# A nanobody against a putative NADH dehydrogenase assembly factor

The target is the putative NADH dehydrogenase [ubiquinone] 1 alpha subcomplex assembly factor 3 from Vitreoscilla.

Target sequence: MDFTEHNQGDVFRVDAYDAGSIEVAGQTYTQAILVKNNQVLPLDLATCQEMTEELLSELLQQSHQPELIVVGTGNKQQFLPPKLQVLIAKNRIGLEMMATPAACRTFNILLSEDRKVWAILWPTQAS

Starting nanobody, numbered sequentially along the chain: QVQLVESGGGLVQAGGSLRLSCAASGALSRFNYMTWFRQAPGKEREFVAAVNIPKDRTTYLPSVKGRFTISRDNAKNTVYLQMSSLKPEDTAVYYCGGTKRYGLLPASYFDYWGQGTQVTVSS

Backbone model:
């Protein structure tokens, strides 16, 4: 089930984030999520290294491709597996990987500029 | 072909507890996920909980986290949903589902479904 029953023109942005959680469209998520257009898709991935070519390809096939994917990898910047970076580049999609707080802010700025952007976000962990 | 059969539904007072069971006709290890969804009258199916079978990792709808627990017994090919602190808004038909897909939990990614079991929580 998709997470919105509001209007079709709404574009979801990150409303808040805290240790262990990310809030989008009035819902709180404690696991990895993909935020695209007016949809939030929970992902059963503990870290960005658990992403696979098969899963990413399926996500790209489901909807119009973004211009850019912003990845928030948790407390500090990590990198997607190299094969995924190549796949994204082959699709002519930009990729930015950073710690999740920075990713949330970057994603919201890009949305305010009417850019076609996705966010893949892992919540931070409390220290 | 795997069949899923739910049981354990019924009428319960608010604040009460109930355990649902989902018996599979084959080994749970054939799946990447087993899940519980629910559907109230006039609404679409709503995700409740899932277990990642190979990794033994659980995911919950935020509104049930801390109240519901998904678990399994591999020897009995059975998945459970232990529900506590039940509220009237938990009233629904609960469905057990299974899939071999990876990383995705929305209902459209599940290929196997049971017939459902009714849970009614009175105020």
């Amino acid at each position: 089930m998709d997470f919105t029953e509001h209007n079709q023109g709404d574009v979801f942005r990150v409303d808040a984030y805290d240790a262990g959680s990310i809030e989008v469209a009035g819902q709180t998520y404690t696991q990895a999520i993909l935020v695209k257009n007016n949809q939030v898709l929970p992902l059963d991935l503990a870290t960005c290294q658990e992403m696979t070519e098969e899963l990413l390809s399926e996500l790209l096939q489901q909807s119009h491709q973004p211009e850019l994917i912003v990845v928030g990898t948790g407390n500090k910047q990590q990198f997607l597996p190299p094969k995924l970076q190549v796949l994204i580049a082959k699709n002519r999609i930009g990729l930015e990987m950073m710690a999740t707080p920075a990713a949330c802010r970057t994603f919201n700025i890009l949305l305010s500029e009417d850019r076609k952007v996705w966010a893949i976000l892992w919540p931070t962990q409390a220290s | 072909q795997v069949q899923l059969v739910e049981s354990g539904g019924g009428l319960v007072q608010a604040g009460g507890s109930l355990r649902l069971s989902c018996a599979a006709s084959g080994a749970l290890s054939r799946f990447n996920y087993m899940t519980w969804f629910r559907q109230a009258p006039g609404k679409e199916r709503e995700f409740v909980a899932a277990v990642n079978i190979p990794k033994d990792r659980t995911t919950y709808l935020p509104s049930v986290k801390g109240r519901f627990t998904i678990s399994r017994d591999n020897a009995k090919n059975t998945v459970y949903l232990q529900m506590s602190s039940l509220k009237p808004e938990d009233t629904a038909v609960y469905y057990c589902g299974g899939t071999k897909r990876y990383g995705l939990l929305p209902a459209s990614y599940f290929d196997y479904w049971g017939q459902g079991t009714q849970v009614t929580v009175s105020s």

Every structure and binding effect described here is computed rather than measured.

## 1. R57Q

Introduced into the starting nanobody, R57Q produces a large predicted loss in binding. Arg57, in CDR2, forms salt bridges with the target's Asp44 and Glu50 and hydrogen-bonds to the Asp44 backbone. Glutamine is shorter and neutral, and the candidate cannot be placed reliably on the target, probably because this acidic patch needs the charge.

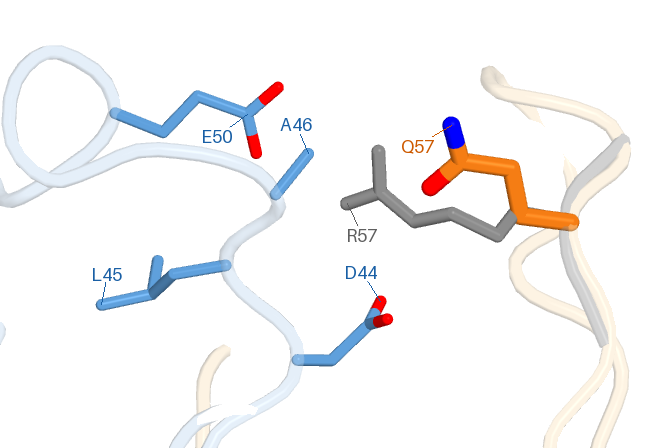
R57Q laid onto the parent's pose near Asp44 and Glu50, with the old side chain gray, the new one orange and target residues blue. In every panel, a dashed line is a polar contact in that particular model; the text follows the consensus of the predictions, so the two can differ.

## 2. K55Y

For K55Y, the prediction is severely impaired binding. Lys55, also in CDR2, lies against the target's helical Glu50 and pairs with its charge. Tyrosine cannot form that salt bridge, which may explain why no dependable binding geometry emerges.

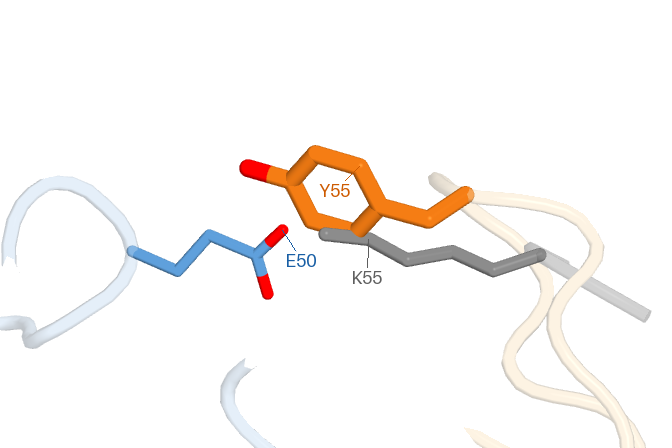
K55Y beside the target's Glu50.

## 3. P106T

Candidate P106T is predicted to be affinity-enhancing. In CDR3, Pro106 has no lasting contact with the target, while threonine just grazes the target's Leu41. The binder's Tyr109 also loses its hydrogen bond to target Gln62. These contacts hardly explain the gain, though removing proline's backbone constraint may let the loop settle better. The candidate becomes the parent sequence.

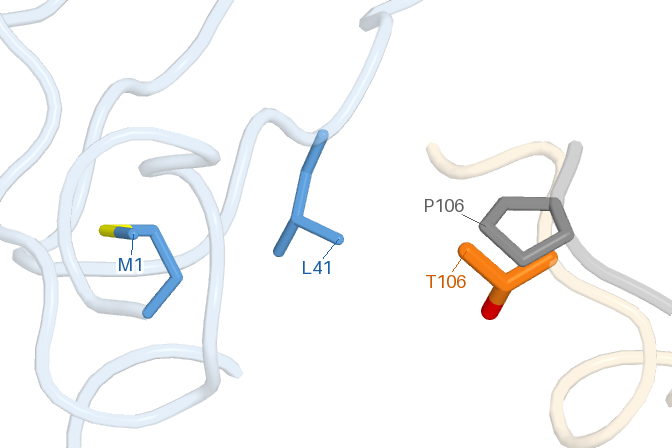
P106T with the target's Met1 and Leu41.

## 4. G103Y

With G103Y included, the binder is expected to fall far behind the parent sequence. Gly103 in CDR3 makes a backbone-to-backbone hydrogen bond with the target's Asp44. Such a close approach probably leaves little room for a side chain, and with tyrosine the complex has no reliable arrangement.

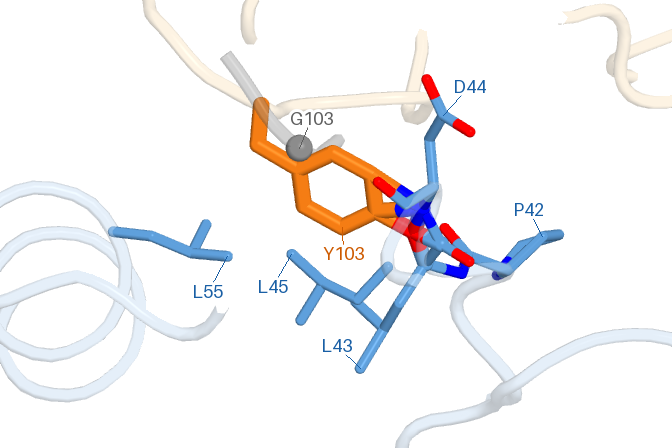
G103Y with target residues Pro42 to Leu45 and Leu55.

## 5. R57V

Introduced into the parent sequence, R57V causes a steep drop in predicted binding. Valine keeps none of arginine's bonds to the target's Asp44 and Glu50, and the binder's Lys55 stops packing against Glu50. A polar and a hydrophobic replacement both fare badly, suggesting that position 57 needs reach and positive charge.

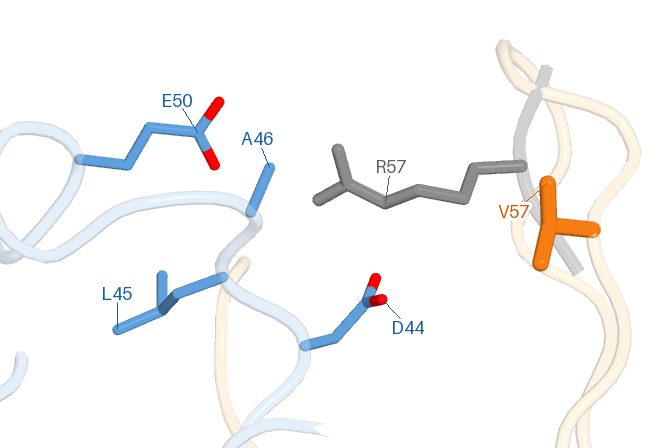
R57V near the target's Asp44, Leu45, Ala46 and Glu50.

## 6. Y33L/R101G

Modelling Y33L/R101G gives essentially unaltered binding. In CDR1, Leu33 still rests on the target's Asp44 but lacks tyrosine's hydrogen bond. In CDR3, Gly101 gives up the salt bridge to target Glu58, and Lys55 again loses its packing on Glu50.

New contacts may compensate: the binder's Thr59 packs on target Gln31, and its Leu105 gains packing and a backbone hydrogen bond with target Pro42. Neither edit is carried forward.

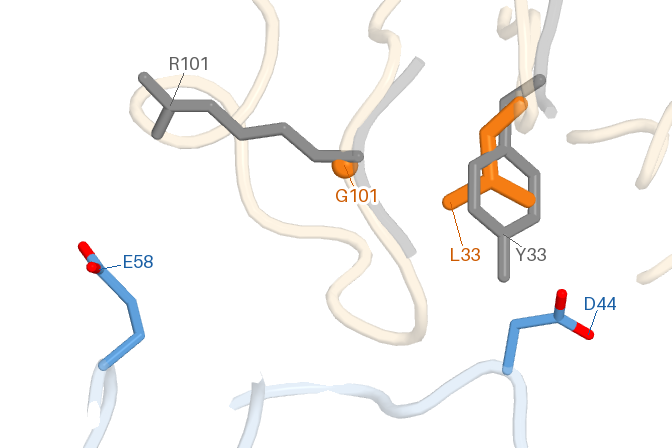
Y33L/R101G with the target's Asp44 and Glu58.

## 7. G103D

Candidate G103D is predicted to be strongly affinity-lowering. Aspartate adds bulk and negative charge where glycine's backbone meets the target's Asp44, and no trustworthy complex results. Repulsion may contribute, but neutral tyrosine also fares badly, so crowding or the loss of glycine's flexibility is the likelier shared cause.

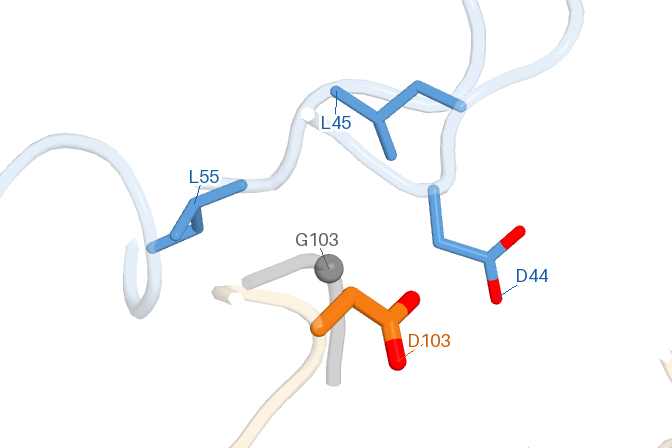
G103D near the target's Asp44, Leu45 and Leu55.

## 8. T59H/L105F

Carrying T59H/L105F, the binder is expected to underperform the parent sequence. In CDR2, Thr59 only brushes the target's Gln31 and Asp44, whereas histidine hydrogen-bonds to both and packs on Asp44. In CDR3, Phe105 lies against Asp44 as leucine does.

However, the binder's Arg57 loses its bond to the Asp44 backbone, and Lys55 its packing on Glu50. The larger rings may disturb established contacts, although their separate effects are unknown.

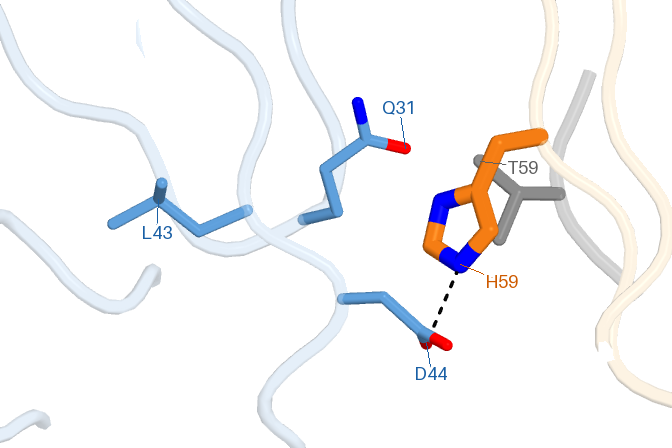
T59H with the target's Gln31, Leu43 and Asp44.

## 9. G103P

Placed in the parent sequence, G103P produces a large computed loss in binding, and the nanobody's position becomes uncertain. Proline has no amide hydrogen and restricts the backbone, which could disrupt the pairing with target Asp44. With three very different replacements faring badly, this position appears to require glycine.

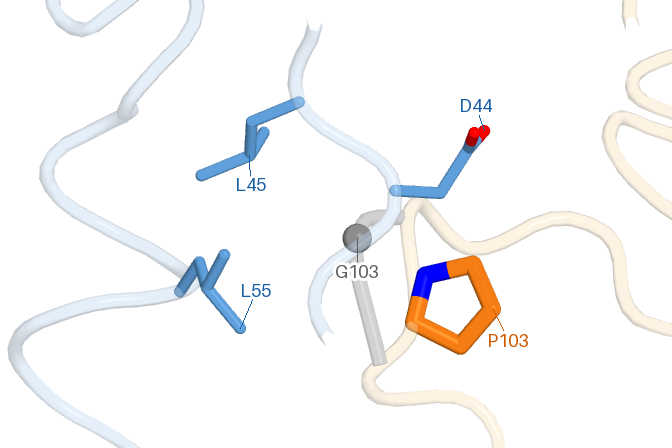
G103P laid onto the parent's pose near the target's Asp44, Leu45 and Leu55.

## 10. L104G/L105I

The prediction for L104G/L105I is greatly impaired binding. The binder's Leu104 sits against a hydrophobic patch formed by the target's Leu41, Leu55 and Leu59, while Leu105 rests on Asp44. Glycine removes the first side chain, and isoleucine moves the branch of the second next to the backbone. No convincing complex forms; uncovering the patch is a plausible cause, but either edit could contribute.

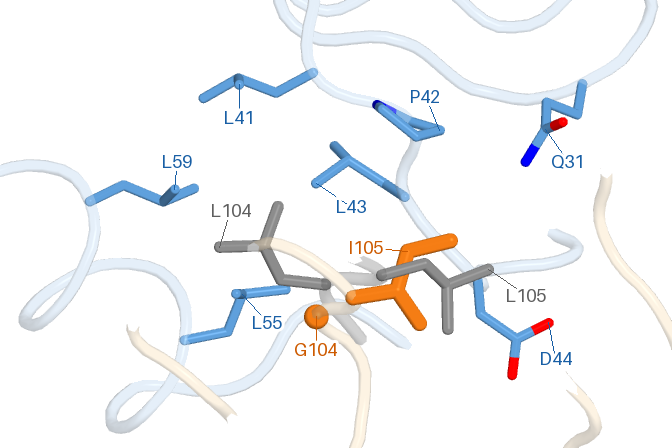
L104G/L105I with target residues including Leu41, Asp44, Leu55 and Leu59.

## 11. L104H

Candidate L104H is computed to be affinity-enhancing. Histidine gives up the contact with target Leu41 but still packs on the helical Leu55 and Leu59, and it adds a hydrogen bond to Glu58. A ring with polar nitrogens seems to suit this border between hydrophobic and acidic surface.

The binder's Leu105 also gains packing on target Pro42 and Leu43, while Lys55 loses its packing on Glu50. L104H joins P106T in the parent sequence.

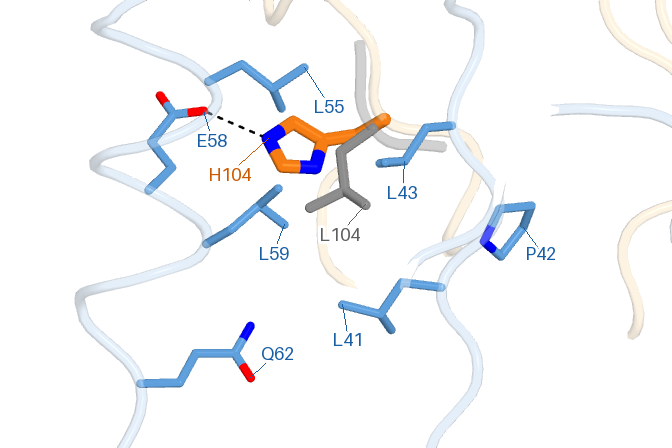
L104H among target residues including Leu41, Leu55, Glu58 and Leu59.

## 12. H104L/T106V

With H104L/T106V in place, the binder is predicted to bind less well than the parent sequence. Leu104 packs on the target's Leu41, Leu43 and Leu55 but cannot hydrogen-bond to Glu58, and Leu105 loses its packing on Pro42 and Leu43. Val106 skims Leu41, where threonine skims both Leu41 and Pro42. The result fits a preference for histidine at 104, leaving valine's own effect unresolved.

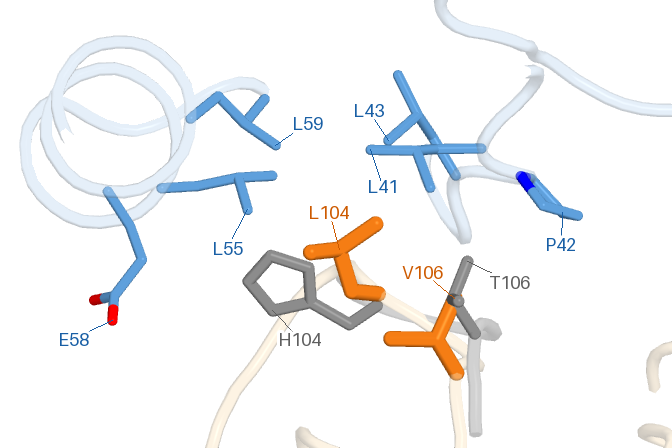
H104L/T106V with target residues including Leu41, Pro42, Leu55 and Glu58.

## 13. N52L/T106F

Introducing N52L/T106F produces a sharp loss in predicted binding. In CDR2, leucine removes Asn52's hydrogen bond to the target's Asp44. Phe106 packs widely, on target Phe3, Thr4, Glu5, Leu41 and Pro42, and the binder's Phe47, Thr59 and Pro62 also meet the target's N-terminal segment.

Meanwhile, His104 loses its contacts with target Leu55 and Glu58, and Leu105 its packing on Pro42. The new peripheral contacts apparently do not repay the central losses, though neither edit can be singled out.

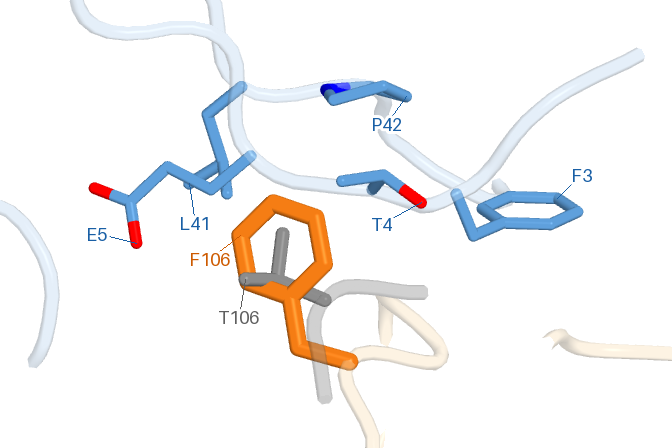
T106F with the target's Phe3, Thr4, Glu5, Leu41 and Pro42.

## 14. Y33H/T59N

Modelling Y33H/T59N indicates improved binding. His33 preserves tyrosine's packing and hydrogen bond with the target's Asp44. Asn59 trades threonine's packing on target Gln31 for another hydrogen bond to Asp44.

Unlike in the T59H/L105F candidate, the binder's Arg57 keeps its bond to the Asp44 backbone. Compact polar groups may fit better around this aspartate, but the gain belongs to the pair. Both edits enter the parent sequence.

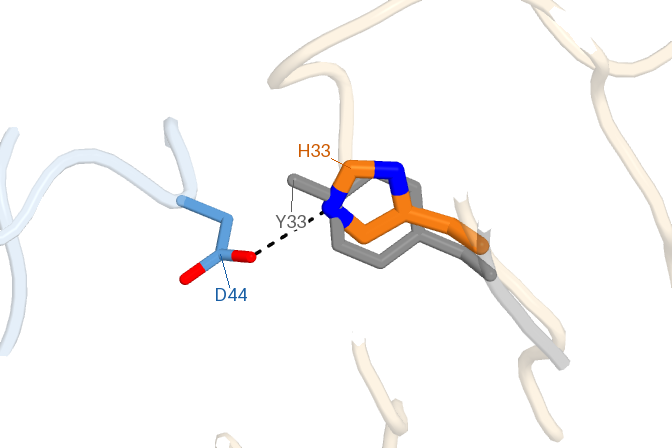
Y33H beside the target's Asp44.

## 15. K55Y

In this parent sequence, K55Y is predicted to be affinity-lowering. The salt bridge to target Glu50 disappears, and tyrosine finds no stable contact in its place. Lys55 has already lost its packing here, so its value probably lies in its charge. Lysine is retained.

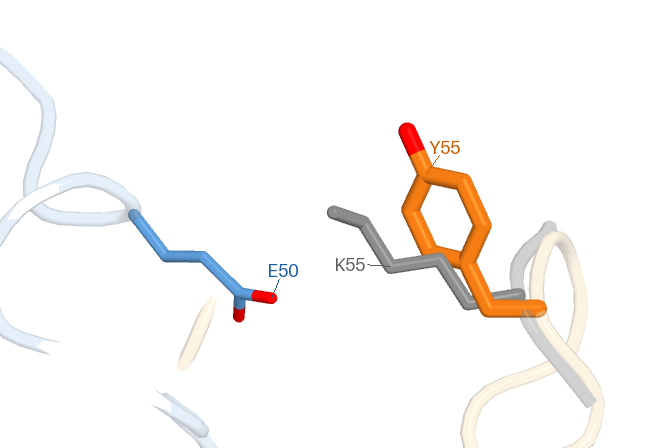
K55Y near the target's Glu50.

## The resulting design

The best design carries Y33H/T59N/L104H/P106T. Its interface is modelled with confidence, and its predicted binding is far better than that of the starting nanobody.

Final sequence: QVQLVESGGGLVQAGGSLRLSCAASGALSRFNHMTWFRQAPGKEREFVAAVNIPKDRTNYLPSVKGRFTISRDNAKNTVYLQMSSLKPEDTAVYYCGGTKRYGHLTASYFDYWGQGTQVTVSS

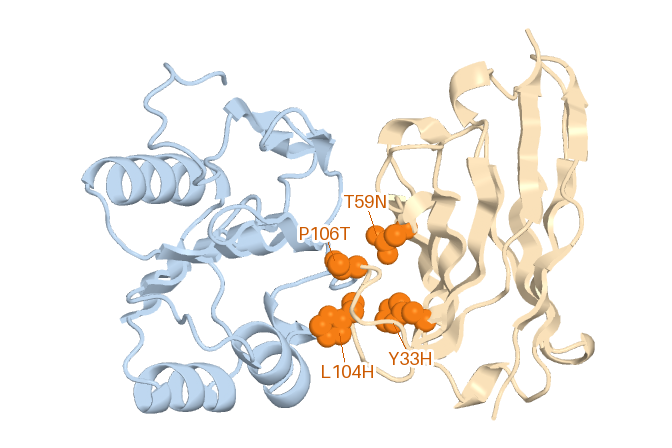
The whole final complex, with the target pale blue, the binder pale orange and side chains that differ from the start as orange spheres.

## What this target wants from a binder

The predictions favor surrounding the target's Asp44 with hydrogen-bonding partners, here the binder's His33, Asn52, Arg57 and Asn59. They also favor long, positive side chains toward the acidic patch: Arg57 bridging Asp44 and Glu50, and Lys55 pairing with Glu50.

In CDR3, they favor glycine at 103 for close backbone pairing with Asp44, and histidine at 104 to cover target Leu55 and Leu59 while bonding to Glu58. Tyr102, never varied, packs on target Leu45, Thr52 and Leu55 and bonds to the Glu50 backbone. Leu105 lies along target Pro42 to Asp44, and threonine is preferred to proline at 106, beside target Leu41.

The changes to avoid, on these predictions, are neutral residues at binder positions 55 and 57 and any replacement of Gly103. Paired edits also caution against removing the side chain at 104, or adding bulky rings whose new contacts come at the expense of those around the target's Asp44 and Glu58.